Refining an antibody Fv against Rho GTPase-activating protein 12

The target, from Rho GTPase-activating protein 12 of Heterocephalus glaber: MKMADRSRKTVPGQVYIEVEYDYEYEAKDRKVVIKQGERYILVKKTNDGWWQVKPDENAKAFYVPAQYVKELTSET

The starting Fv: VH: EVQLQQSGADLVKPGASVKLSCTASGFTFNILDMHWVKQRPEQGLEWIGRIVLLIGTTKYDPKFQGKATITTDTSSNTAYLQLSSLTSEDTAVYYCASQNFLGDYQEWYWGQGTSVTVSS VL: DIQMTQSPASLSASVGETVTITCRASGNIDDDLAWYQQKQGKSPQLLVYSASNLADGVPSRFSGSGSGTQYSLKINSLQPEDFGSYYCQHPGFYTTTFGGGTKLEIK

Predicted complex (target, then binder):
């Protein structure tokens, strides 16, 4: 599933992350690709290595390396 | 899909140590989380600890601090659980379980378990 | 750390009955709770993740519910293959906690 990009508007009341470093992995029939500057909904900080995110409310969640992303904490 | 193969059953004496192994295949080892779980006969599941291989960090349940040590050998895709100063309370089946983080929501994938019997 | 209190510890029921197993967390876990089934001599198998999502291949007679600190697994119309042990699990940020388990026996 392709990931959200910078042009996606944020939804009030949801916490987002911004990708700080590119990340890519392929496994069997699944490919995860995120690019610097993209924003995703933060679903859960799973542990100190992995956070769960999703492109939008209707997309399936996936995991990203926690050290490759930053939480957007501004109330804008 | 991750497959976990655990080492065979052990019969050991009190006071000794044992090192259990869990070899992963079918997935990239270095991005797994690896967990160990204890189950005494007719008892529930007790989480022992885990390693997050991506960043090399371990965590243990406080009840297993000093008892259990989790290590890995990335060249053989193997995680280890070492149990020290064995007593009869350590008699149990020990499971390894892994999580991959690269796909749809993923559950723990469990090994078949290793039986450890501590006998005088 | 979060503690999980699972009840009942054991339960007798007949095929065709409906049963409910509960887990209470010592603090809010935000639906970060899974349910596992374990048959005698086998590894645990996932039934429900994230409190209410049915794992692939699990019959629809299983359902999970709850929020905050209180969660339930419901099994409608019990089948012979449903007897065994059940565990809730909170795969928390630092540690993972299992409930004490529920042994479901045939009446």
């Amino acid at each position: 599933m392709k990931m959200a990009d910078r042009s996606r508007k944020t939804v009030p009341g949801q916490v987002y992350i911004e990708v700080e470093y590119d990340y890519e992995y392929e496994a069997k029939d699944r490919k995860v690709v995120i690019k610097q500057g993209e924003r995703y909904i933060l679903v859960k900080k799973t542990n100190d290595g992995w956070w769960q995110v999703k492109p939008d409310e209707n997309a399936k969640a996936f995991y990203v390396p926690a050290q490759y992303v930053k939480e957007l904490t501004s109330e804008t | 899909e991750v497959q976990l193969q655990q080492s065979g059953a052990d019969l050991v004496k009190p006071g000794a140590s044992v090192k259990l192994s869990c070899t992963a295949s079918g997935f990239t080892f270095n991005i797994l989380d690896m967990h160990w779980v204890k189950q005494r006969p007719e008892q529930g599941l007790e989480w022992i600890g885990r390693i997050v291989l991506l960043i090399g960090t371990t965590k243990y349940d406080p009840k297993f601090q000093g008892k259990a040590t989790i290590t890995t050998d990335t060249s053989s895709n193997t995680a280890y659980l070492q149990l020290s100063s064995l007593t009869s309370e350590d008699t149990a089946v020990y499971y390894c379980a892994s999580q991959n983080f690269l796909g749809d929501y993923q559950e723990w994938y469990w090994g078949q378990g290793t039986s450890v019997t501590v006998s005088s | 750390d979060i503690q999980m209190t699972q009840s009942p510890a054991s339960l007798s029921a007949s095929v065709g009955e409906t049963v409910t197993i509960t887990c209470r967390a010592s603090g809010n876990i935000d639906d970060d709770l899974a349910w596992y089934q374990q048959k005698q001599g086998k590894s645990p198998q996932l039934l429900v993740y994230s409190a209410s999502n049915l794992a692939d291949g699990v019959p629809s007679r299983f359902s999970g519910s709850g929020s905050g600190t209180q969660y339930s697994l419901k099994i409608n119309s019990l089948q012979p293959e449903d007897f065994g042990s059940y565990y809730c699990q909170h795969p928390g940020f630092y540690t993972t906690t299992f409930g004490g388990g529920t042994k479901l026996e045939i009446k």

Binder residues carry H: or L: for the heavy or light chain, numbered sequentially along each; unprefixed residues belong to the target. All structures and effects are computed rather than measured, each outcome reflecting how a predicted interface is rated.

The site consists mostly of strands and loops. Its aromatic residues Tyr25, Trp50 and Tyr63 meet hydrophobic side chains from the heavy-chain loops. Nearby runs a polar loop, Asn47 to Gly49, while Lys28, Lys44, Lys45 and Lys60 supply positive charge. Each trial modifies the working design, the best so far, and is compared with it.

Trial 1 is H:Tyr105Val/L:Asp32Ser. The tyrosine grazes Gln52 and Tyr63, and the aspartate forms a salt bridge with Lys44. The variant scores far below the starting design and cannot be placed reliably on the target. Losing the charge pair is a plausible cause, but the tyrosine may also support its own loop.

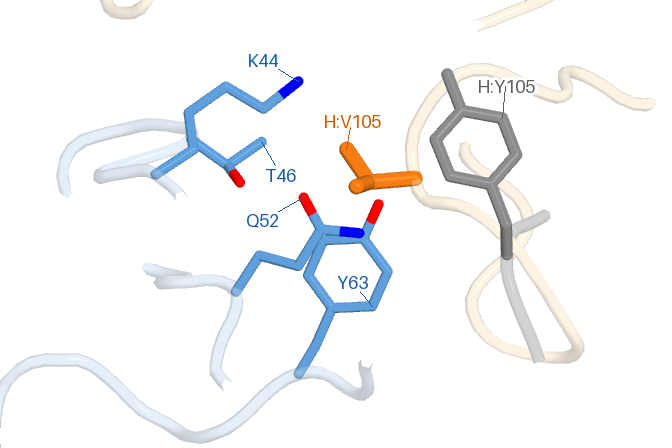
H:Tyr105Val is overlaid on the earlier pose, with the old side chain gray, the new one orange, and target residues Lys44, Thr46, Gln52 and Tyr63 blue. These views use one predicted model apiece and draw its polar contacts as dashes; some don't hold up in repeat predictions, and the text doesn't count them.

Trial 2, H:Arg50His/L:Phe93Asp, replaces an arginine paired with Asp48 and a ring lying against Lys45, Asn47 and Asp48. Predicted binding is about the same, and the starting design stays. The histidine has no stable contact, but the aspartate forms a salt bridge with Lys44. Among other shifts, H:Val52 reaches Asn47 and H:Ile31 leaves Trp50, so gains may offset losses.

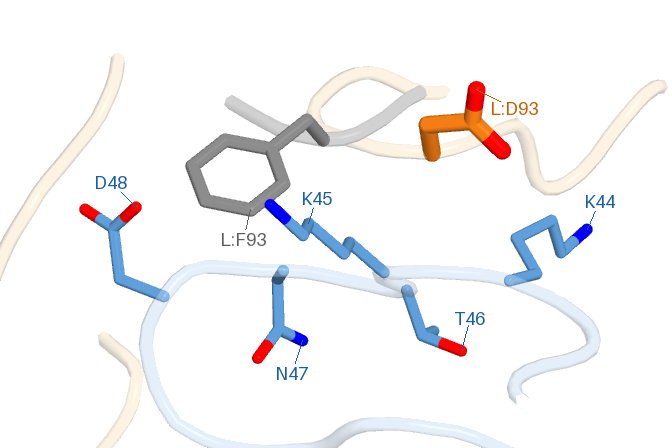
L:Phe93Asp is shown with target residues Lys44 through Asp48.

Trial 3, H:Asp33Lys, changes a CDR-H1 residue that hydrogen-bonds to Asn47. The modelled interface deteriorates sharply, leaving no dependable pose. Lysine is longer and oppositely charged, and its side chain cannot accept a hydrogen bond, so it probably suits this spot poorly.

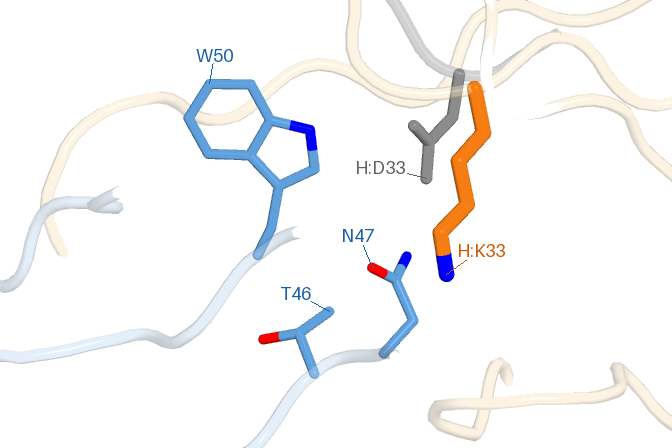
H:Asp33Lys is overlaid on the earlier pose beside Thr46, Asn47 and Trp50.

Trial 4 makes H:Leu102Ser in CDR-H3, where the leucine rests on Tyr25. This substitution is expected to enhance affinity and enters the working design. The serine lies against Ala27 and Lys28, and H:Gln106 gains contact with Tyr63. A small polar residue may let CDR-H3 settle more comfortably beside the target loop.

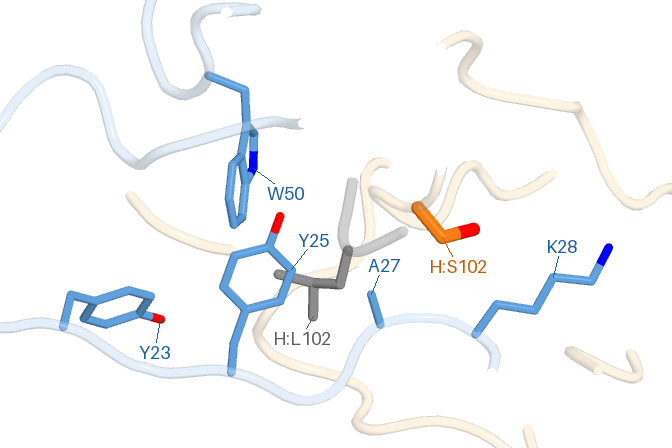
H:Leu102Ser is shown with Tyr23, Tyr25, Ala27, Lys28 and Trp50.

Trial 5 is H:Asn100Pro/H:Ser102Leu. The asparagine has no consistent target partner, while the serine touches Ala27 and Lys28. Predicted binding is weaker, and the pair is dropped. The proline finds no partner either, and the leucine only brushes Lys28 and Tyr63. Undoing the previous gain could explain this, although proline may also constrain the loop.

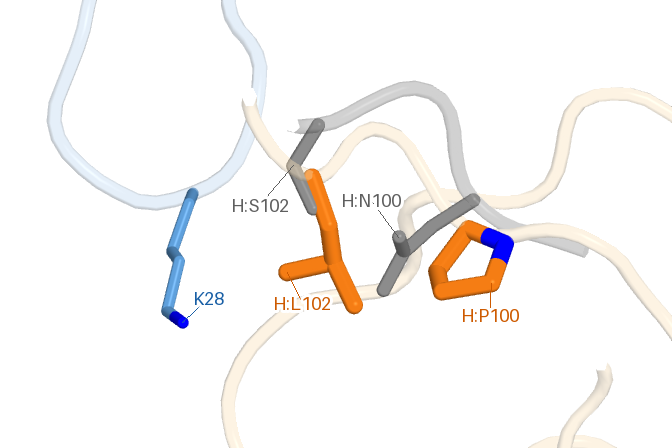
H:Asn100Pro/H:Ser102Leu appears near Lys28, with the old binder overlaid on the new pose.

Trial 6 is H:Asp104Glu/L:Phe93Tyr. The aspartate touches Ala61 and has a backbone hydrogen bond with Gln52; the phenylalanine covers Lys45 through Asp48. The variant scores about level with the working design and is not adopted. Glutamate keeps the backbone bond but touches Lys60 instead of Ala61, and tyrosine covers the same stretch as before. Neither adds a hydrogen bond, which may explain the tie.

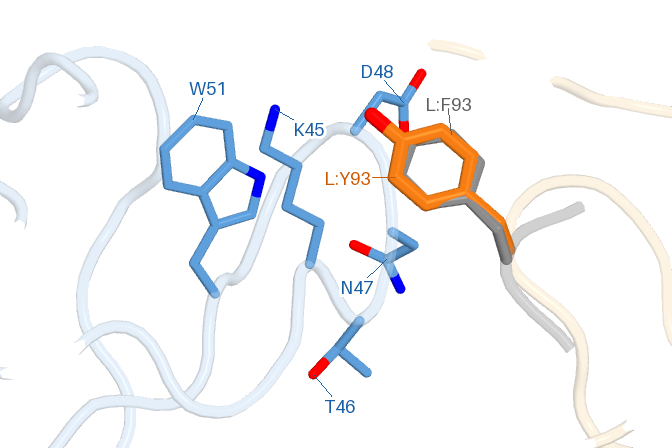
L:Phe93Tyr is shown with Lys45 through Asp48 and Trp51.

Trial 7, H:Asp33His, returns to the hydrogen-bond partner of Asn47. It is predicted to be very harmful, and no reliable pose emerges. Histidine can form hydrogen bonds, so that ability alone seems insufficient; the size or charge of aspartate probably matters too.

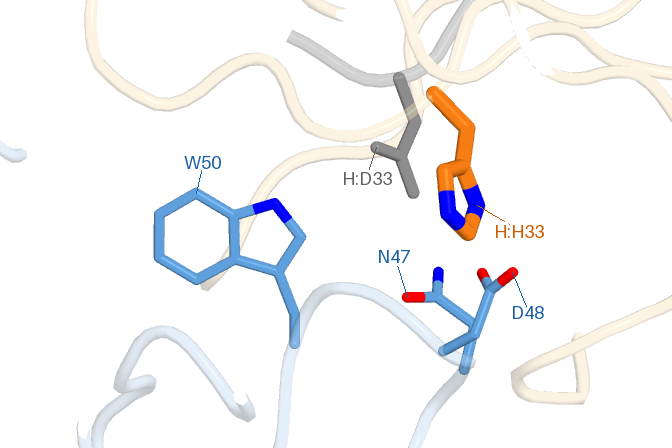
H:Asp33His is overlaid on the earlier pose beside Asn47, Asp48 and Trp50.

Trial 8 alters CDR-H2 with H:Arg50Gln/H:Ile55Val. The arginine pairs with Asp48, and the isoleucine touches Asp48 and Gly49. The variant scores below the working design. Valine keeps both contacts, but glutamine merely skims Asn47. L:Tyr94 takes over contact with Asn47 from L:Phe93 and hydrogen-bonds to Asp48, apparently without making up for the lost salt bridge, the shorter valine, or both.

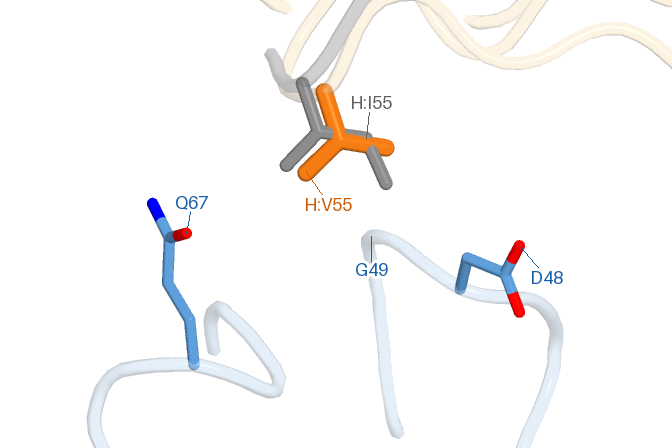
H:Ile55Val is shown with Asp48, Gly49 and Gln67.

Trial 9 is H:Val52Ile/H:Leu54Ile. The valine just reaches Asn47 through Trp50, and the leucine sits against Trp50 and Pro65. The modelled interface improves, and both substitutions are carried forward. H:Ile52 now packs against Asn47, H:Ile54 adds Gly49 to the earlier contacts, and H:Gln106 gains hydrogen bonding to Tyr63. Asp48 loses its salt bridge with H:Arg50 and its hydrogen bond with H:Thr57, which suggests that a closer fit can outweigh these polar links.

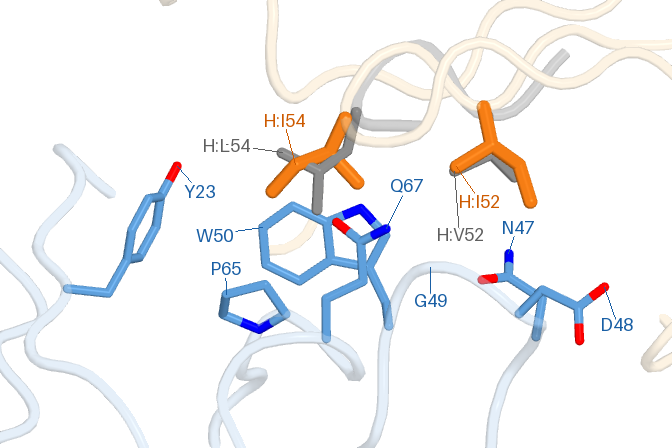
H:Val52Ile/H:Leu54Ile is shown with target residues including Asn47 through Trp50 and Pro65.

Trial 10 applies H:Asp33His to the new working design, where the aspartate still bonds to Asn47. Predicted binding is far weaker, again without a trustworthy pose. The repacked CDR-H2 does not appear to make room for histidine or compensate for it.

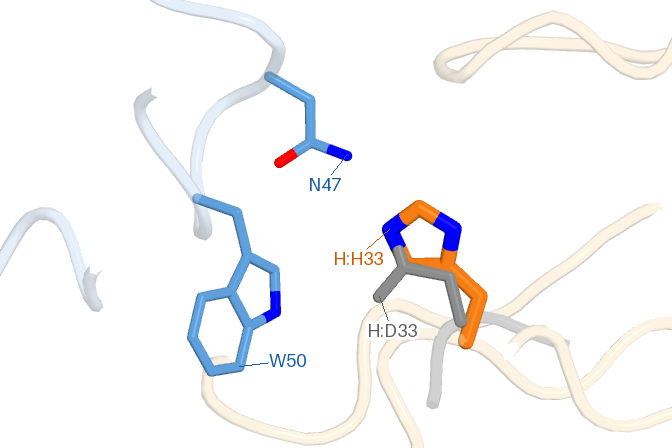
H:Asp33His is shown with Asn47 and Trp50.

Trial 11, H:Asp33Leu/H:Ile55Pro, replaces the same aspartate and an isoleucine touching Asp48, Gly49 and Gln67. The pair is expected to reduce affinity greatly, and the binder's placement becomes uncertain. A leucine side chain cannot hydrogen-bond to Asn47, and proline may distort CDR-H2. The earlier results suggest that losing the aspartate could be enough.

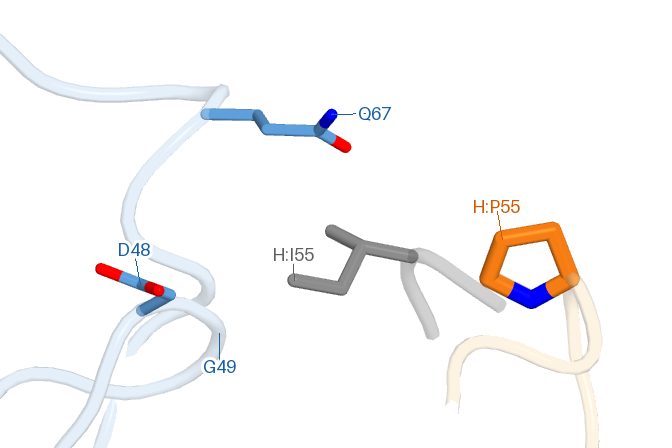
H:Ile55Pro is overlaid on the earlier pose beside Asp48, Gly49 and Gln67.

Trial 12 applies H:Asp104Glu/L:Phe93Tyr to the current working design. The aspartate still meets Gln52 and Ala61, and the phenylalanine Lys45 through Asp48. The pair is predicted to be helpful and is kept. Glutamate retains the backbone bond and touches both Lys60 and Ala61, while tyrosine adds a hydrogen bond to Asp48. H:Gln106 keeps only its backbone bond with Tyr63. Perhaps Asp48, released by its heavy-chain partners in trial 9, is now free to accept the tyrosine hydroxyl. A pair that is neutral in one background can thus merit retesting in another.

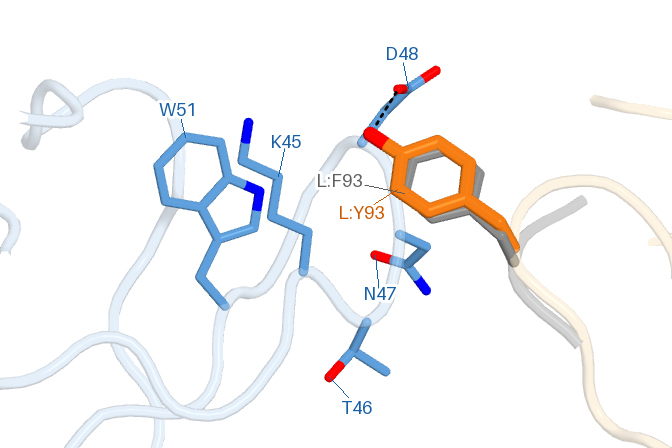
L:Phe93Tyr appears beside Lys45 through Asp48 and Trp51.

Trial 13, H:Thr57Ser/L:Pro91Val, changes two residues with no persistent target contact. It is predicted to be harmless but brings no gain, so the working design stands. Neither new residue engages the target, which probably explains the indifference.

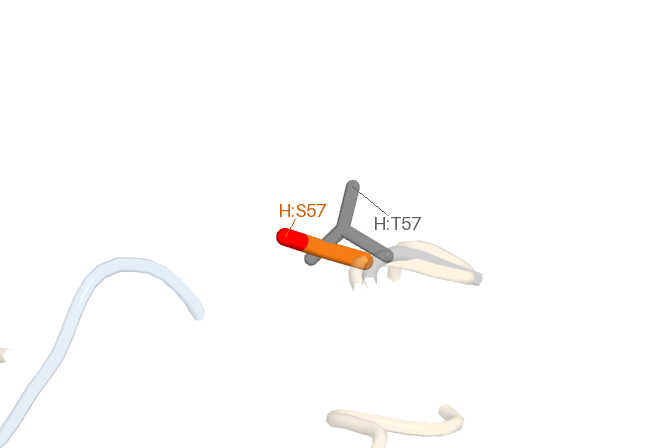
H:Thr57Ser is shown with no target residue near enough to draw.

Trial 14 is H:Phe101Val/H:Gly103Asn. The phenylalanine nestles against Thr46, Trp50 and Tyr63, and the glycine lightly touches Ala61 through Tyr63. The modelled interface deteriorates severely. Valine retains only Trp50, and asparagine reaches Lys28, which H:Ser102 no longer touches. H:Glu104 also loses Lys60 and Ala61. Removing the ring, crowding the glycine position, or both may displace CDR-H3.

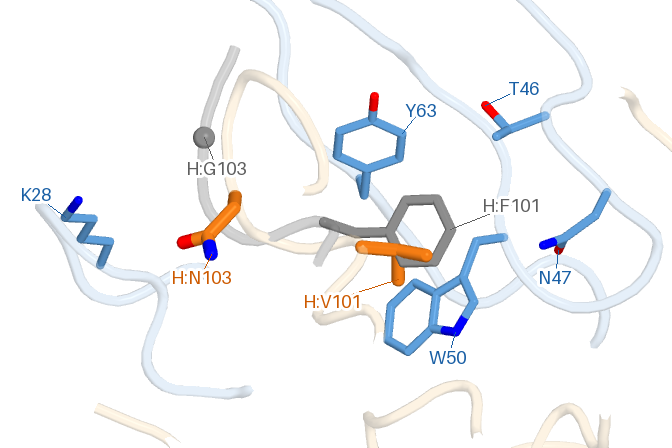
H:Phe101Val/H:Gly103Asn is shown with Lys28, Thr46, Asn47, Trp50 and Tyr63.

Trial 15 is H:Glu104Ser/L:Tyr93Trp. The glutamate engages Gln52, Lys60 and Ala61, and the tyrosine spans Lys45 through Asp48, bonding to Asp48. The variant scores far below the working design. Serine touches only Lys60, tryptophan only Thr46 and Asn47, and the backbone bond between H:Gln106 and Tyr63 disappears. The lost hydrogen bonds are a likely cause, though the share of each substitution is unknown.

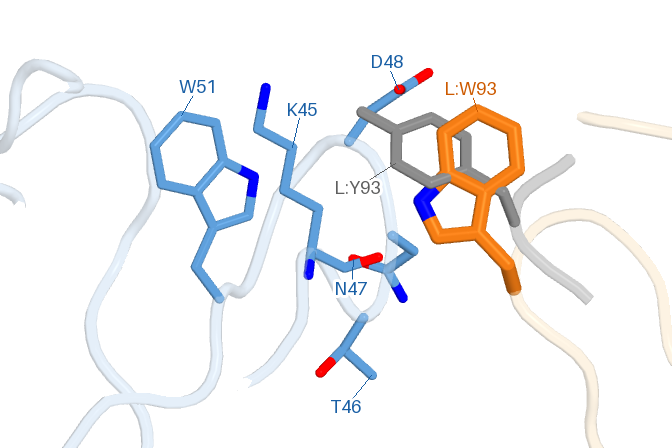
L:Tyr93Trp is shown with Lys45 through Asp48 and Trp51.

The best design is therefore that of trial 12, carrying H:Val52Ile/H:Leu54Ile/H:Leu102Ser/H:Asp104Glu/L:Phe93Tyr. It scores far above the start, and its interface is predicted with confidence.

Its sequence: VH: EVQLQQSGADLVKPGASVKLSCTASGFTFNILDMHWVKQRPEQGLEWIGRIILIIGTTKYDPKFQGKATITTDTSSNTAYLQLSSLTSEDTAVYYCASQNFSGEYQEWYWGQGTSVTVSS VL: DIQMTQSPASLSASVGETVTITCRASGNIDDDLAWYQQKQGKSPQLLVYSASNLADGVPSRFSGSGSGTQYSLKINSLQPEDFGSYYCQHPGYYTTTFGGGTKLEIK

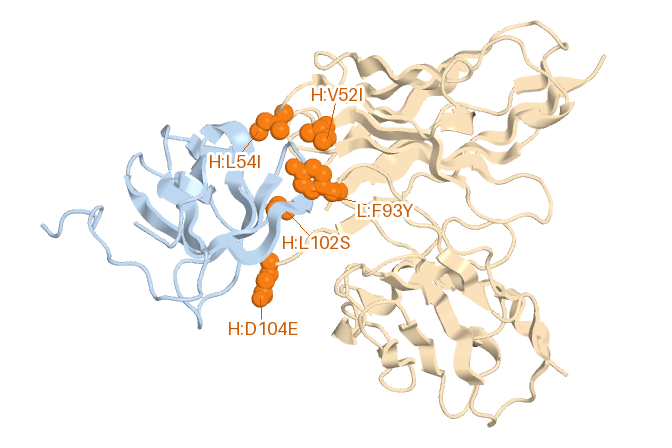
The final complex shows the target in pale blue and the binder in pale orange, with side chains that differ from the start as orange spheres.

The predictions favor a binder that closely surrounds the target's Asn47 to Gly49 loop. They call for aspartate at H:33 to bond with Asn47, branched hydrophobic isoleucines at H:52, H:54 and H:55, and tyrosine at L:93 to combine packing with a bond to Asp48. In CDR-H3 they favor an aromatic ring at H:101 against Trp50 and Tyr63, small residues at H:102 and H:103, and glutamate at H:104 beside Lys60 and Ala61, with backbone bonds to Gln52 and Tyr63 intact. An acidic L:32 facing Lys44 and the tyrosine at H:105 also seem worth keeping. Only H:33 and H:102 are tested alone, so the other preferences rest on paired substitutions. The changes the predictions discourage most are replacing H:Asp33, reshaping the H:101 to H:103 segment at the cost of its ring and glycine, stripping out L:Asp32 together with H:Tyr105, and combining a short residue at H:104 with a bulky tryptophan at L:93.